Biochemist: The target is L16, a protein of the large (50S) ribosomal subunit, from Candidatus Kuenenbacteria.

The target sequence is MLSPKKMKHRKWHKVAGTSGRVASRNQKISFGSAGMKAMTSGWVNAREIEAVRRVLVRFTRKGGRIWARIFPYKPITAKGGEVGMGKGKGVVDHYVASVLPGMVLFEMDGITMDKMKEAMKLGGHKLSVRTKFVTK

The starting nanobody, numbered sequentially along its chain, is QVKLEESGGGLVQAGRSLRLSCAASEHLSSLDAMGWFRQAPGKERESVAVIYLGGSSISYADSVKGRFTISRDNAKKTLYLQMNSLKPEDTAVYYCAAWKFSRRLSLSWGQGTQVTVSS

Folding the sequences together gives this model.
Amino acid sequence: MLSPKKMKHRKWHKVAGTSGRVASRNQKISFGSAGMKAMTSGWVNAREIEAVRRVLVRFTRKGGRIWARIFPYKPITAKGGEVGMGKGKGVVDHYVASVLPGMVLFEMDGITMDKMKEAMKLGGHKLSVRTKFVTK
Amino acid sequence: QVKLEESGGGLVQAGRSLRLSCAASEHLSSLDAMGWFRQAPGKERESVAVIYLGGSSISYADSVKGRFTISRDNAKKTLYLQMNSLKPEDTAVYYCAAWKFSRRLSLSWGQGTQVTVSS
């Protein structure tokens, strides 16, 4: 045998972050007139949230308001699990927000609808979950 | 950079009430949101209540709606969580958190306060 077969990766092995669960809260625009809604589930880290914020802030520099509806509250260790007991065996590496389909992630108001749609489209591209523009 | 200190936790019988406080090291007007989160042994940390300080909008977890009330006192730089009709399922370490969104996302946590609800 000269070379091994290339069976080292199970590329059909899906990364299904979907548990079948959908959001039970934060499903409606509550503060602004437009927003972005998650269409898939996943963990969203603080860097992604910051990237969205930076996009949205550019659109509101002369007026308008932004609301974040998610916060990266779940501590993740370097081993990929949430920090367990308060004894501190695992060191917190970063924080994530658990996102479910149907959750409103960000809201906006105070600029034209076309600008809000553009802002939310560009902002949504910063996230590891698929998003949809929604209005009140 | 904002420092947060929780207080008001303790042991309480089911059906009773507690009020948690979270003192901030700066005026709440410098923050975009604050909230209460909790983590029970062996479970994931979860959101309990969040207040968006710019719009005074509030979000609650379904499990605490109607029983818990988040509020603030700007003069005292303090966030509160009034917890009524406590259940054993509410037993957890409760954390205060604060967020800034204006220039760079900034996330600060308190050290937590234990709430234990006995049946």
């Amino acid at each position: 045998m000269l070379s091994p077969k290339k069976m080292k990766h199970r590329k059909w092995h899906k990364v299904a972050g979907t548990s079948g669960r959908v959001a039970s809260r934060n499903q409606k625009i509550s503060f602004g007139s437009a927003g972005m809604k998650a269409m898939t589930s996943g963990w969203v880290n603080a860097r992604e949230i910051e990237a969205v914020r930076r996009v949205l802030v550019r659109f509101t520099r002369k007026g308008g308001r932004i609301w974040a509806r998610i916060f990266p509250y779940k501590p993740i260790t370097a081993k990929g699990g949430e920090v367990g007991m308060g004894k501190g065996k695992g060191v917190v590496d970063h924080y994530v927000a658990s996102v479910l389909p149907g959750m409103v992630l960000f809201e906006m108001d105070g600029i034209t609808m076309d600008k809000m749609k553009e802002a939310m489209k560009l902002g949504g591209h910063k996230l590891s979950v698929r998003t949809k523009f929604v209005t009140k | 950079q904002v420092k947060l200190e929780e207080s008001g936790g303790g042991l309480v019988q089911a059906g009773r009430s507690l009020r948690l406080s979270c003192a901030a090291s700066e005026h709440l007007s410098s923050l975009d949101a604050m909230g209460w989160f909790r983590q029970a042994p062996g479970k994931e940390r979860e959101s309990v209540a969040v207040i968006y300080l710019g719009g005074s909008s509030i979000s609650y977890a379904d499990s605490v709606k109607g029983r818990f009330t988040i509020s603030r006192d700007n003069a005292k730089k303090t966030l509160y969580l009034q917890m009524n009709s406590l259940k054993p399922e509410d037993t957890a370490v409760y954390y205060c958190a604060a967020w800034k969104f204006s220039r760079r996302l900034s996330l600060s946590w308190g050290q937590g306060t234990q709430v234990t609800v006995s049946s």

Where does it sit?

Structural biologist: It covers the target's strand and loop from A68 to P75, neighbouring F31 and Y95, and the helix carrying A46, I49, E50 and R53. Every structure here is a prediction, and effects on binding are inferred from those models rather than measured.

Biochemist: What does S57→L/F101→W do, in the nanobody's CDR2 and CDR3?

Structural biologist: Predicted binding is essentially unchanged, so neither mutation is kept. The nanobody docks differently: residue 57 leaves target F31 for R53 and I66 through A68, while residue 101 trades target R53 and A68 for A46 and F71. The larger side chains seem merely to exchange one fit for another.

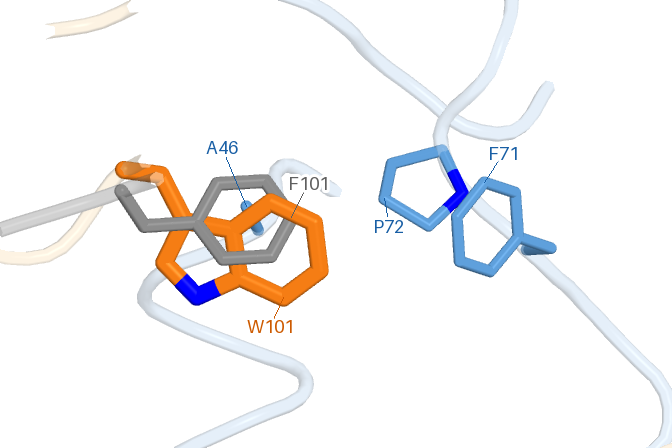
F101→W near target A46, F71 and P72, with the old binder laid onto the new pose, the old side chain gray, the new one orange and target residues blue. The close-ups each come from a single predicted structure, whose polar contacts are dashed; a bond that most other predictions lack is treated as absent in the text.

Biochemist: And Y52→F/W99→M, in the same loops?

Structural biologist: This mutant is predicted to bind far more tightly and becomes the parent sequence. Losing its hydroxyl costs residue 52 its hydrogen bonds to the target backbone at A68 and R69, but the ring now lies against F31, A68, R69 and I70. The slimmer, flexible M99 keeps tryptophan's contact with target F71. The binder's F37 also reaches F71, its S47 meets Y73, and its S57 hydrogen-bonds to R69. The surfaces may nest better, though neither mutation can be credited alone.

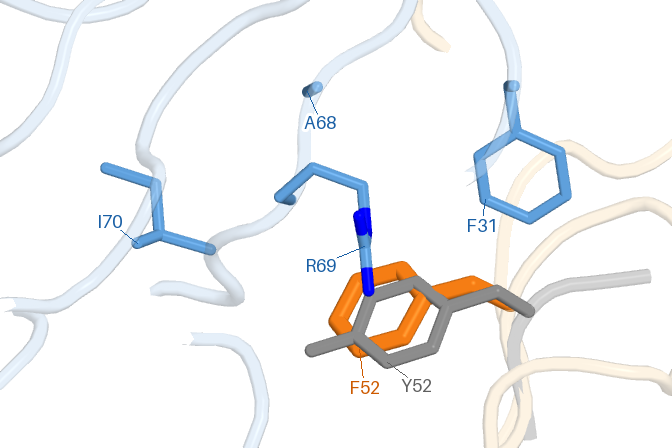
Y52→F with target F31, A68, R69 and I70, the old binder laid onto the new pose.

Biochemist: What about L53→F in CDR2 with L105→V in CDR3?

Structural biologist: Computed binding drops sharply for L53→F/L105→V. The binder's residue 53 makes no lasting contact either way. L105 lies along the target helix at A46, I49 and E50, whereas valine, in a different pose, retains only A46. Its shorter reach may contribute.

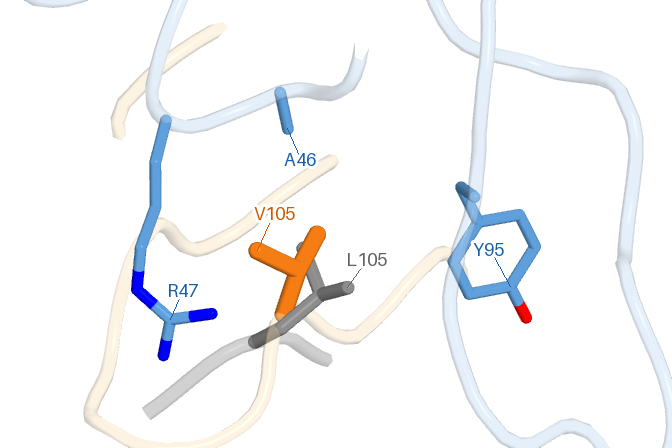
L105→V with target A46, R47 and Y95, the old binder laid onto the new pose.

Biochemist: How does M99→F/F101→L fare within CDR3?

Structural biologist: It is expected to reduce affinity greatly. In the parent sequence, F101 fills a largely hydrophobic pocket formed by target I49, R53, I66, W67, A68 and F106. Leucine keeps only R53, suggesting it cannot replace the broad ring. F99 adds target P72 to F71, but the pose moves and the hydrogen bonds to target R69 and R53 disappear.

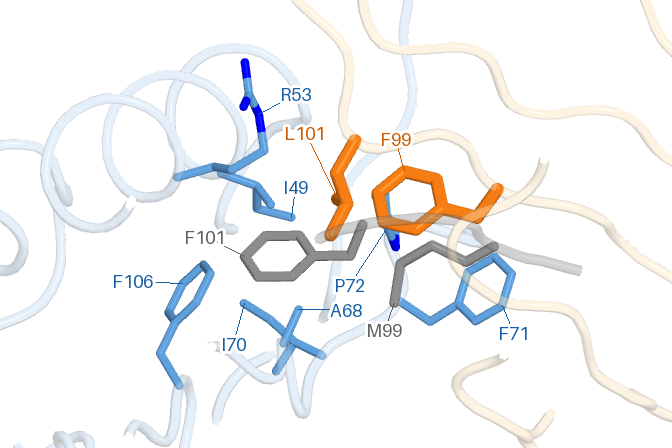
M99→F/F101→L with target I49, R53, A68, I70, F71, P72 and F106.

Biochemist: What happens with S102→Q, also in CDR3?

Structural biologist: Predicted binding is improved, and this mutant is the new parent sequence. Serine only grazes target R53, V57 and I66. Glutamine hydrogen-bonds through its backbone to R53 and through its side chain to the backbone of I66. The longer polar arm apparently reaches a strand that serine cannot engage.

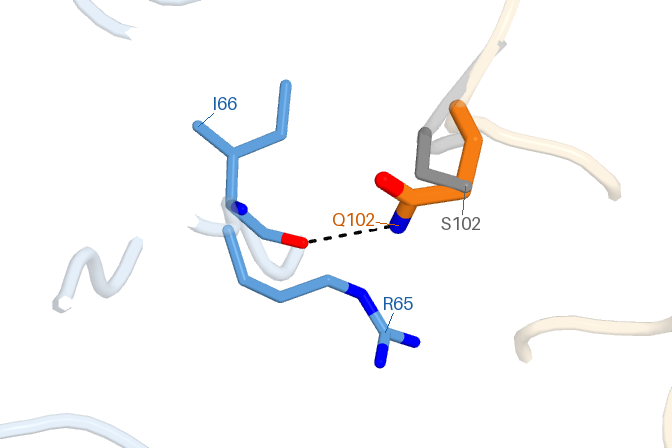
S102→Q with target R65 and I66.

Biochemist: And M99→L/Q102→S, which puts that serine back?

Structural biologist: The mutant is predicted to bind much more weakly. Serine gives up glutamine's hydrogen bonds. L99 touches target F71 and P72, but the nanobody shifts and its F101 loses target I66, W67 and F106. The drop exceeds what glutamine brought, hinting that branched leucine also fits less well than methionine.

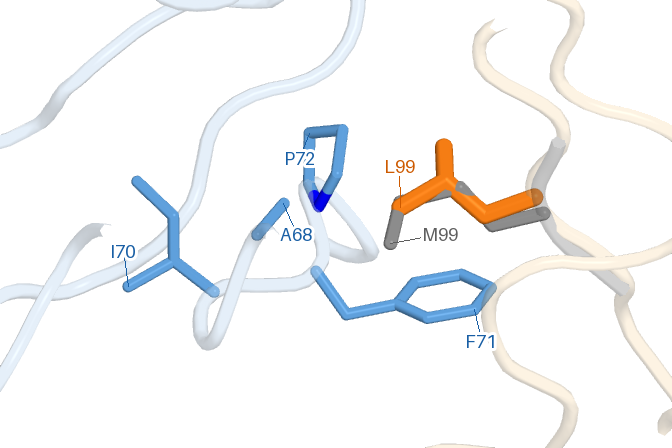
M99→L with target A68, I70, F71 and P72.

Biochemist: What comes of D32→S/R103→V, in CDR1 and CDR3?

Structural biologist: Computed binding stays about level, and the parent sequence stands. The binder's residue 32 has no steady partner before or after. Residue 103 hydrogen-bonds to target R53 through its backbone, which valine does too, probably explaining the tolerance.

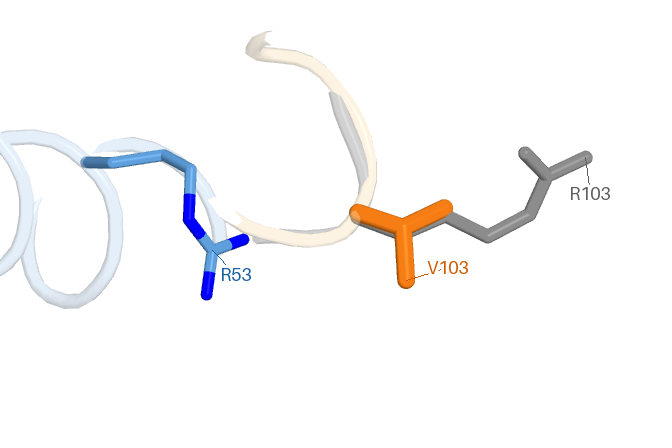
R103→V with target R53.

Biochemist: What about M34→V/F52→Y, in CDR1 and CDR2?

Structural biologist: Predicted binding is reduced. Residue 34 only brushes target F71 in either form. Y52 keeps phenylalanine's neighbours and hydrogen-bonds to the backbone of target R69, while the binder's S59 and D62 bond to target N26 and S24. Yet the pose slides, and F101 again loses target I66, W67 and F106. The added hydrogen bonds seem not to repay that lost packing.

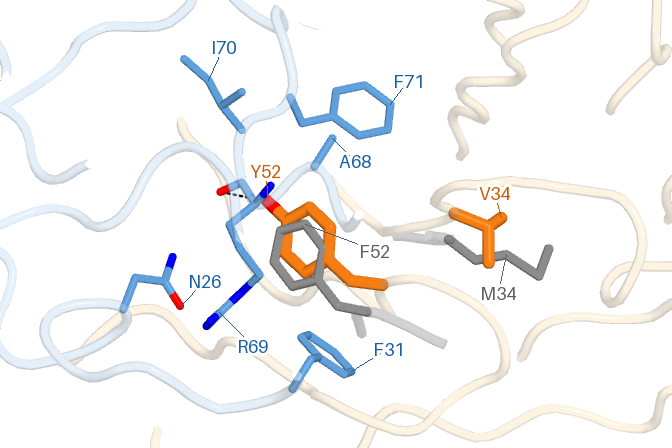
M34→V/F52→Y with target N26, F31, A68, R69, I70 and F71.

Biochemist: How does A33→Y in CDR1 compare?

Structural biologist: Computed binding goes down steeply. Alanine already rests against target F71, and tyrosine keeps that contact but displaces the nanobody. The binder's S47 loses target Y73, its F52 loses A68, and its S57 no longer bonds to R69. There is probably too little room for a ring.

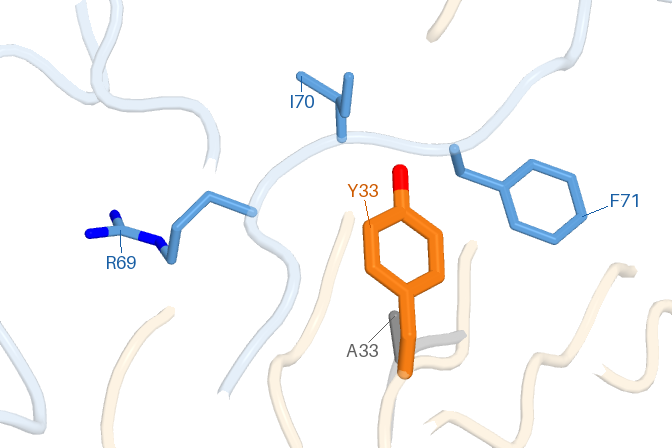
A33→Y with target R69, I70 and F71.

Biochemist: And G54→N/G55→S in CDR2?

Structural biologist: That pair is expected to reduce affinity substantially. Both glycines skim target F31, and G54 also skims W67. N54 just reaches target R65 and S55 presses on F31, but in the shifted pose the binder's F52 loses F31, S57 loses its bond to R69, and F101 loses I66. The loop may depend on glycine's small size or backbone freedom.

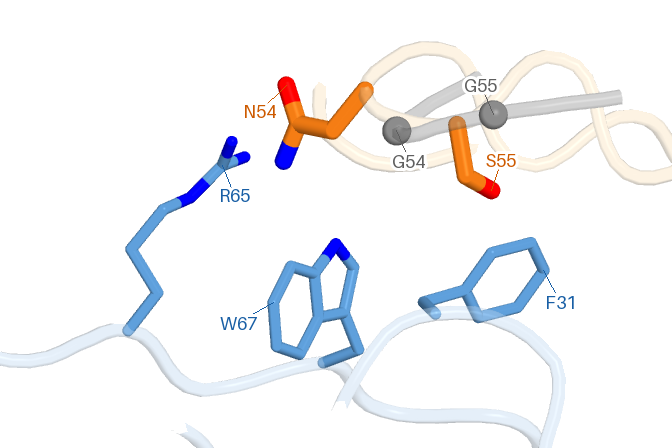
G54→N/G55→S with target F31, R65 and W67.

Biochemist: What does F52→Y/L107→G do, across CDR2 and CDR3?

Structural biologist: Predicted binding is greatly reduced. The models give no reliable placement, so new contacts cannot be read. In the parent sequence, L107 covers target F71, P72 and Y95. Glycine removes that hydrophobic side chain and may loosen the loop, though its effect cannot be separated from tyrosine's.

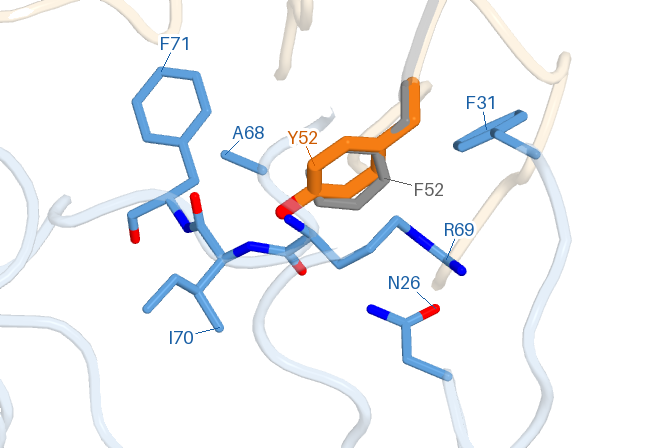
F52→Y with target N26, F31, A68, R69, I70 and F71, the mutant laid onto the parent sequence's pose.

Biochemist: And F52→M/L107→F at the same positions?

Structural biologist: This mutant is predicted to bind far more weakly. M52 retains target F31 but loses A68, R69 and I70, while F107 gains target I49 at the expense of Y95. The nanobody moves, losing framework contacts with target Y73 and P75 and the hydrogen bond to R69. Both replacements are hydrophobic, so shape appears to matter too.

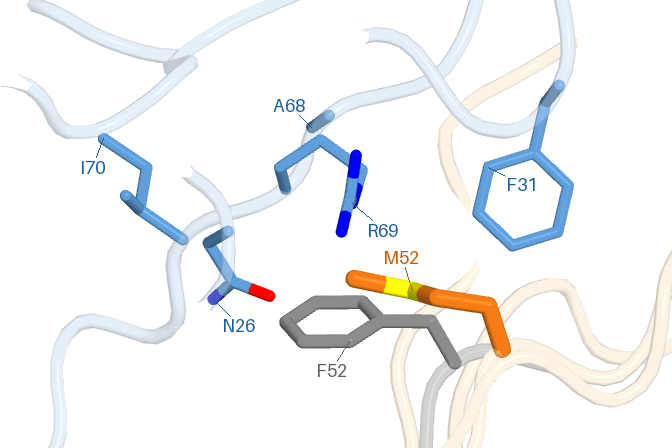
F52→M with target N26, F31, A68, R69 and I70.

Biochemist: What about A98→L near the base of CDR3?

Structural biologist: Computed binding falls a long way. Both side chains make only marginal contact with target F71, so the contacts don't explain it. Leucine might crowd the nanobody's own loop.

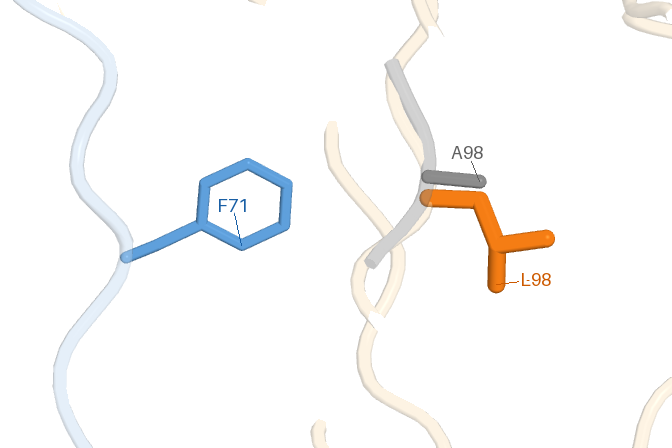
A98→L with target F71.

Biochemist: How does G55→S/L105→V fare, in CDR2 and CDR3?

Structural biologist: It is expected to reduce affinity. S55 sits closer against target F31 than glycine does. V105 keeps target I49, E50 and the backbone hydrogen bond to E50, but loses A46. As before, valine covers less of the helix than leucine, though neither mutant tests it alone.

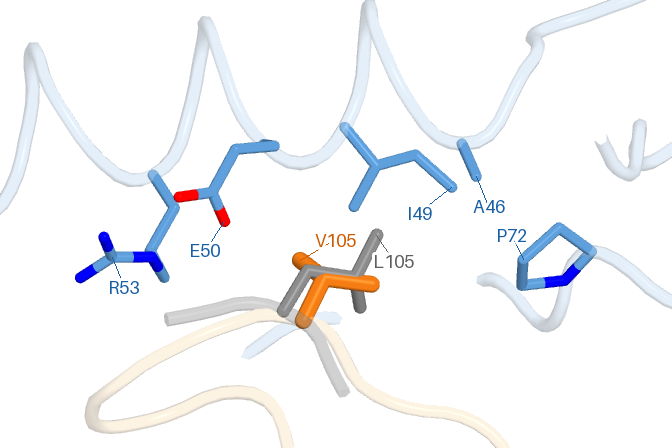
L105→V with target A46, I49, E50, R53 and P72.

Biochemist: And A97→T, where CDR3 begins?

Structural biologist: Predicted binding is strongly reduced. Alanine and threonine both touch target F71, so the contacts offer no clear cause. A branched, polar side chain may suit the tight space beside that ring poorly.

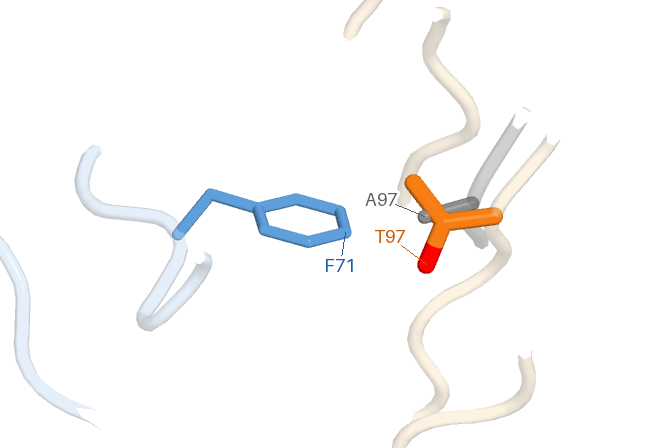
A97→T with target F71.

Biochemist: What happens with F101→H/Q102→Y in CDR3?

Structural biologist: Computed binding goes down markedly, and no trustworthy pose emerges. Histidine is smaller and more polar than the phenylalanine that fills the pocket, and tyrosine is unlikely to reproduce glutamine's bond to the backbone of target I66. Either could be responsible.

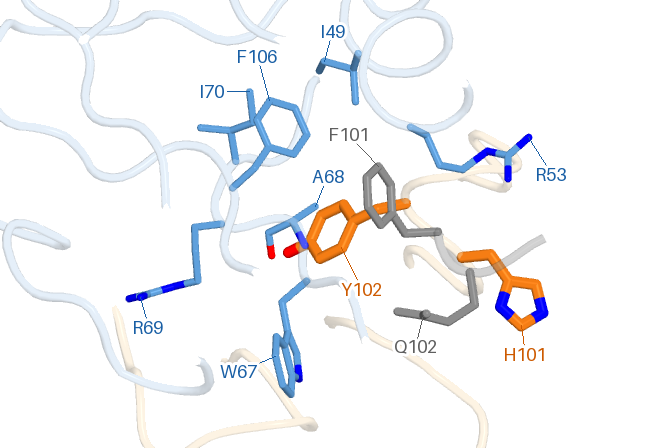
F101→H/Q102→Y with target I49, R53, W67, A68, R69, I70 and F106, the mutant laid onto the parent sequence's pose.

Biochemist: Which design comes out best overall?

Structural biologist: The one carrying Y52→F/W99→M/S102→Q. Its interface is modelled with confidence, and it is predicted to bind far more tightly than the starting nanobody.

Its sequence is QVKLEESGGGLVQAGRSLRLSCAASEHLSSLDAMGWFRQAPGKERESVAVIFLGGSSISYADSVKGRFTISRDNAKKTLYLQMNSLKPEDTAVYYCAAMKFQRRLSLSWGQGTQVTVSS

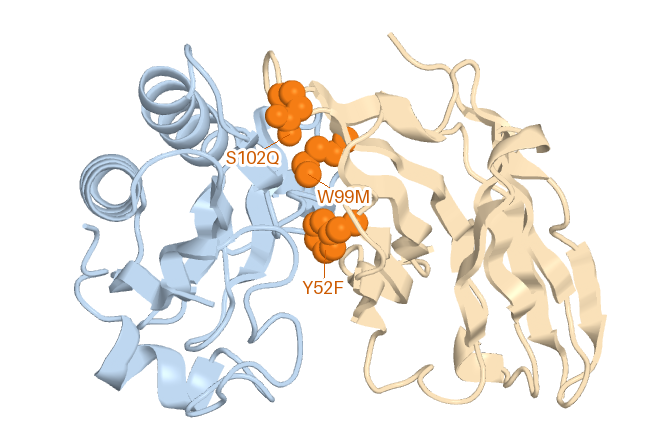
The whole final complex, with the target pale blue, the binder pale orange and side chains that differ from the start as orange spheres.

Biochemist: So what does this target want from a binder?

Structural biologist: The predictions favor a close hydrophobic fit around target F71, with small alanines at binder positions 33 and 97, flexible methionine at 99 and leucine at 107. They favor phenylalanine at 52, against target F31 and A68 through I70, and at 101, in the pocket between helix and strand. Leucine at 105 covers the helix, while glutamine at 102 and serine at 57 hydrogen-bond to target I66 and R69. The binder's framework supports target Y73 through P75, including a salt bridge from its E44 to K74.

Binder positions 32 and 103 look tolerant. The models argue against added bulk at 33, 97 or 98 and, less directly, against replacing the glycines at 54 and 55, shortening 105 or 107, or gaining hydrogen bonds at the cost of pulling F101 from its pocket.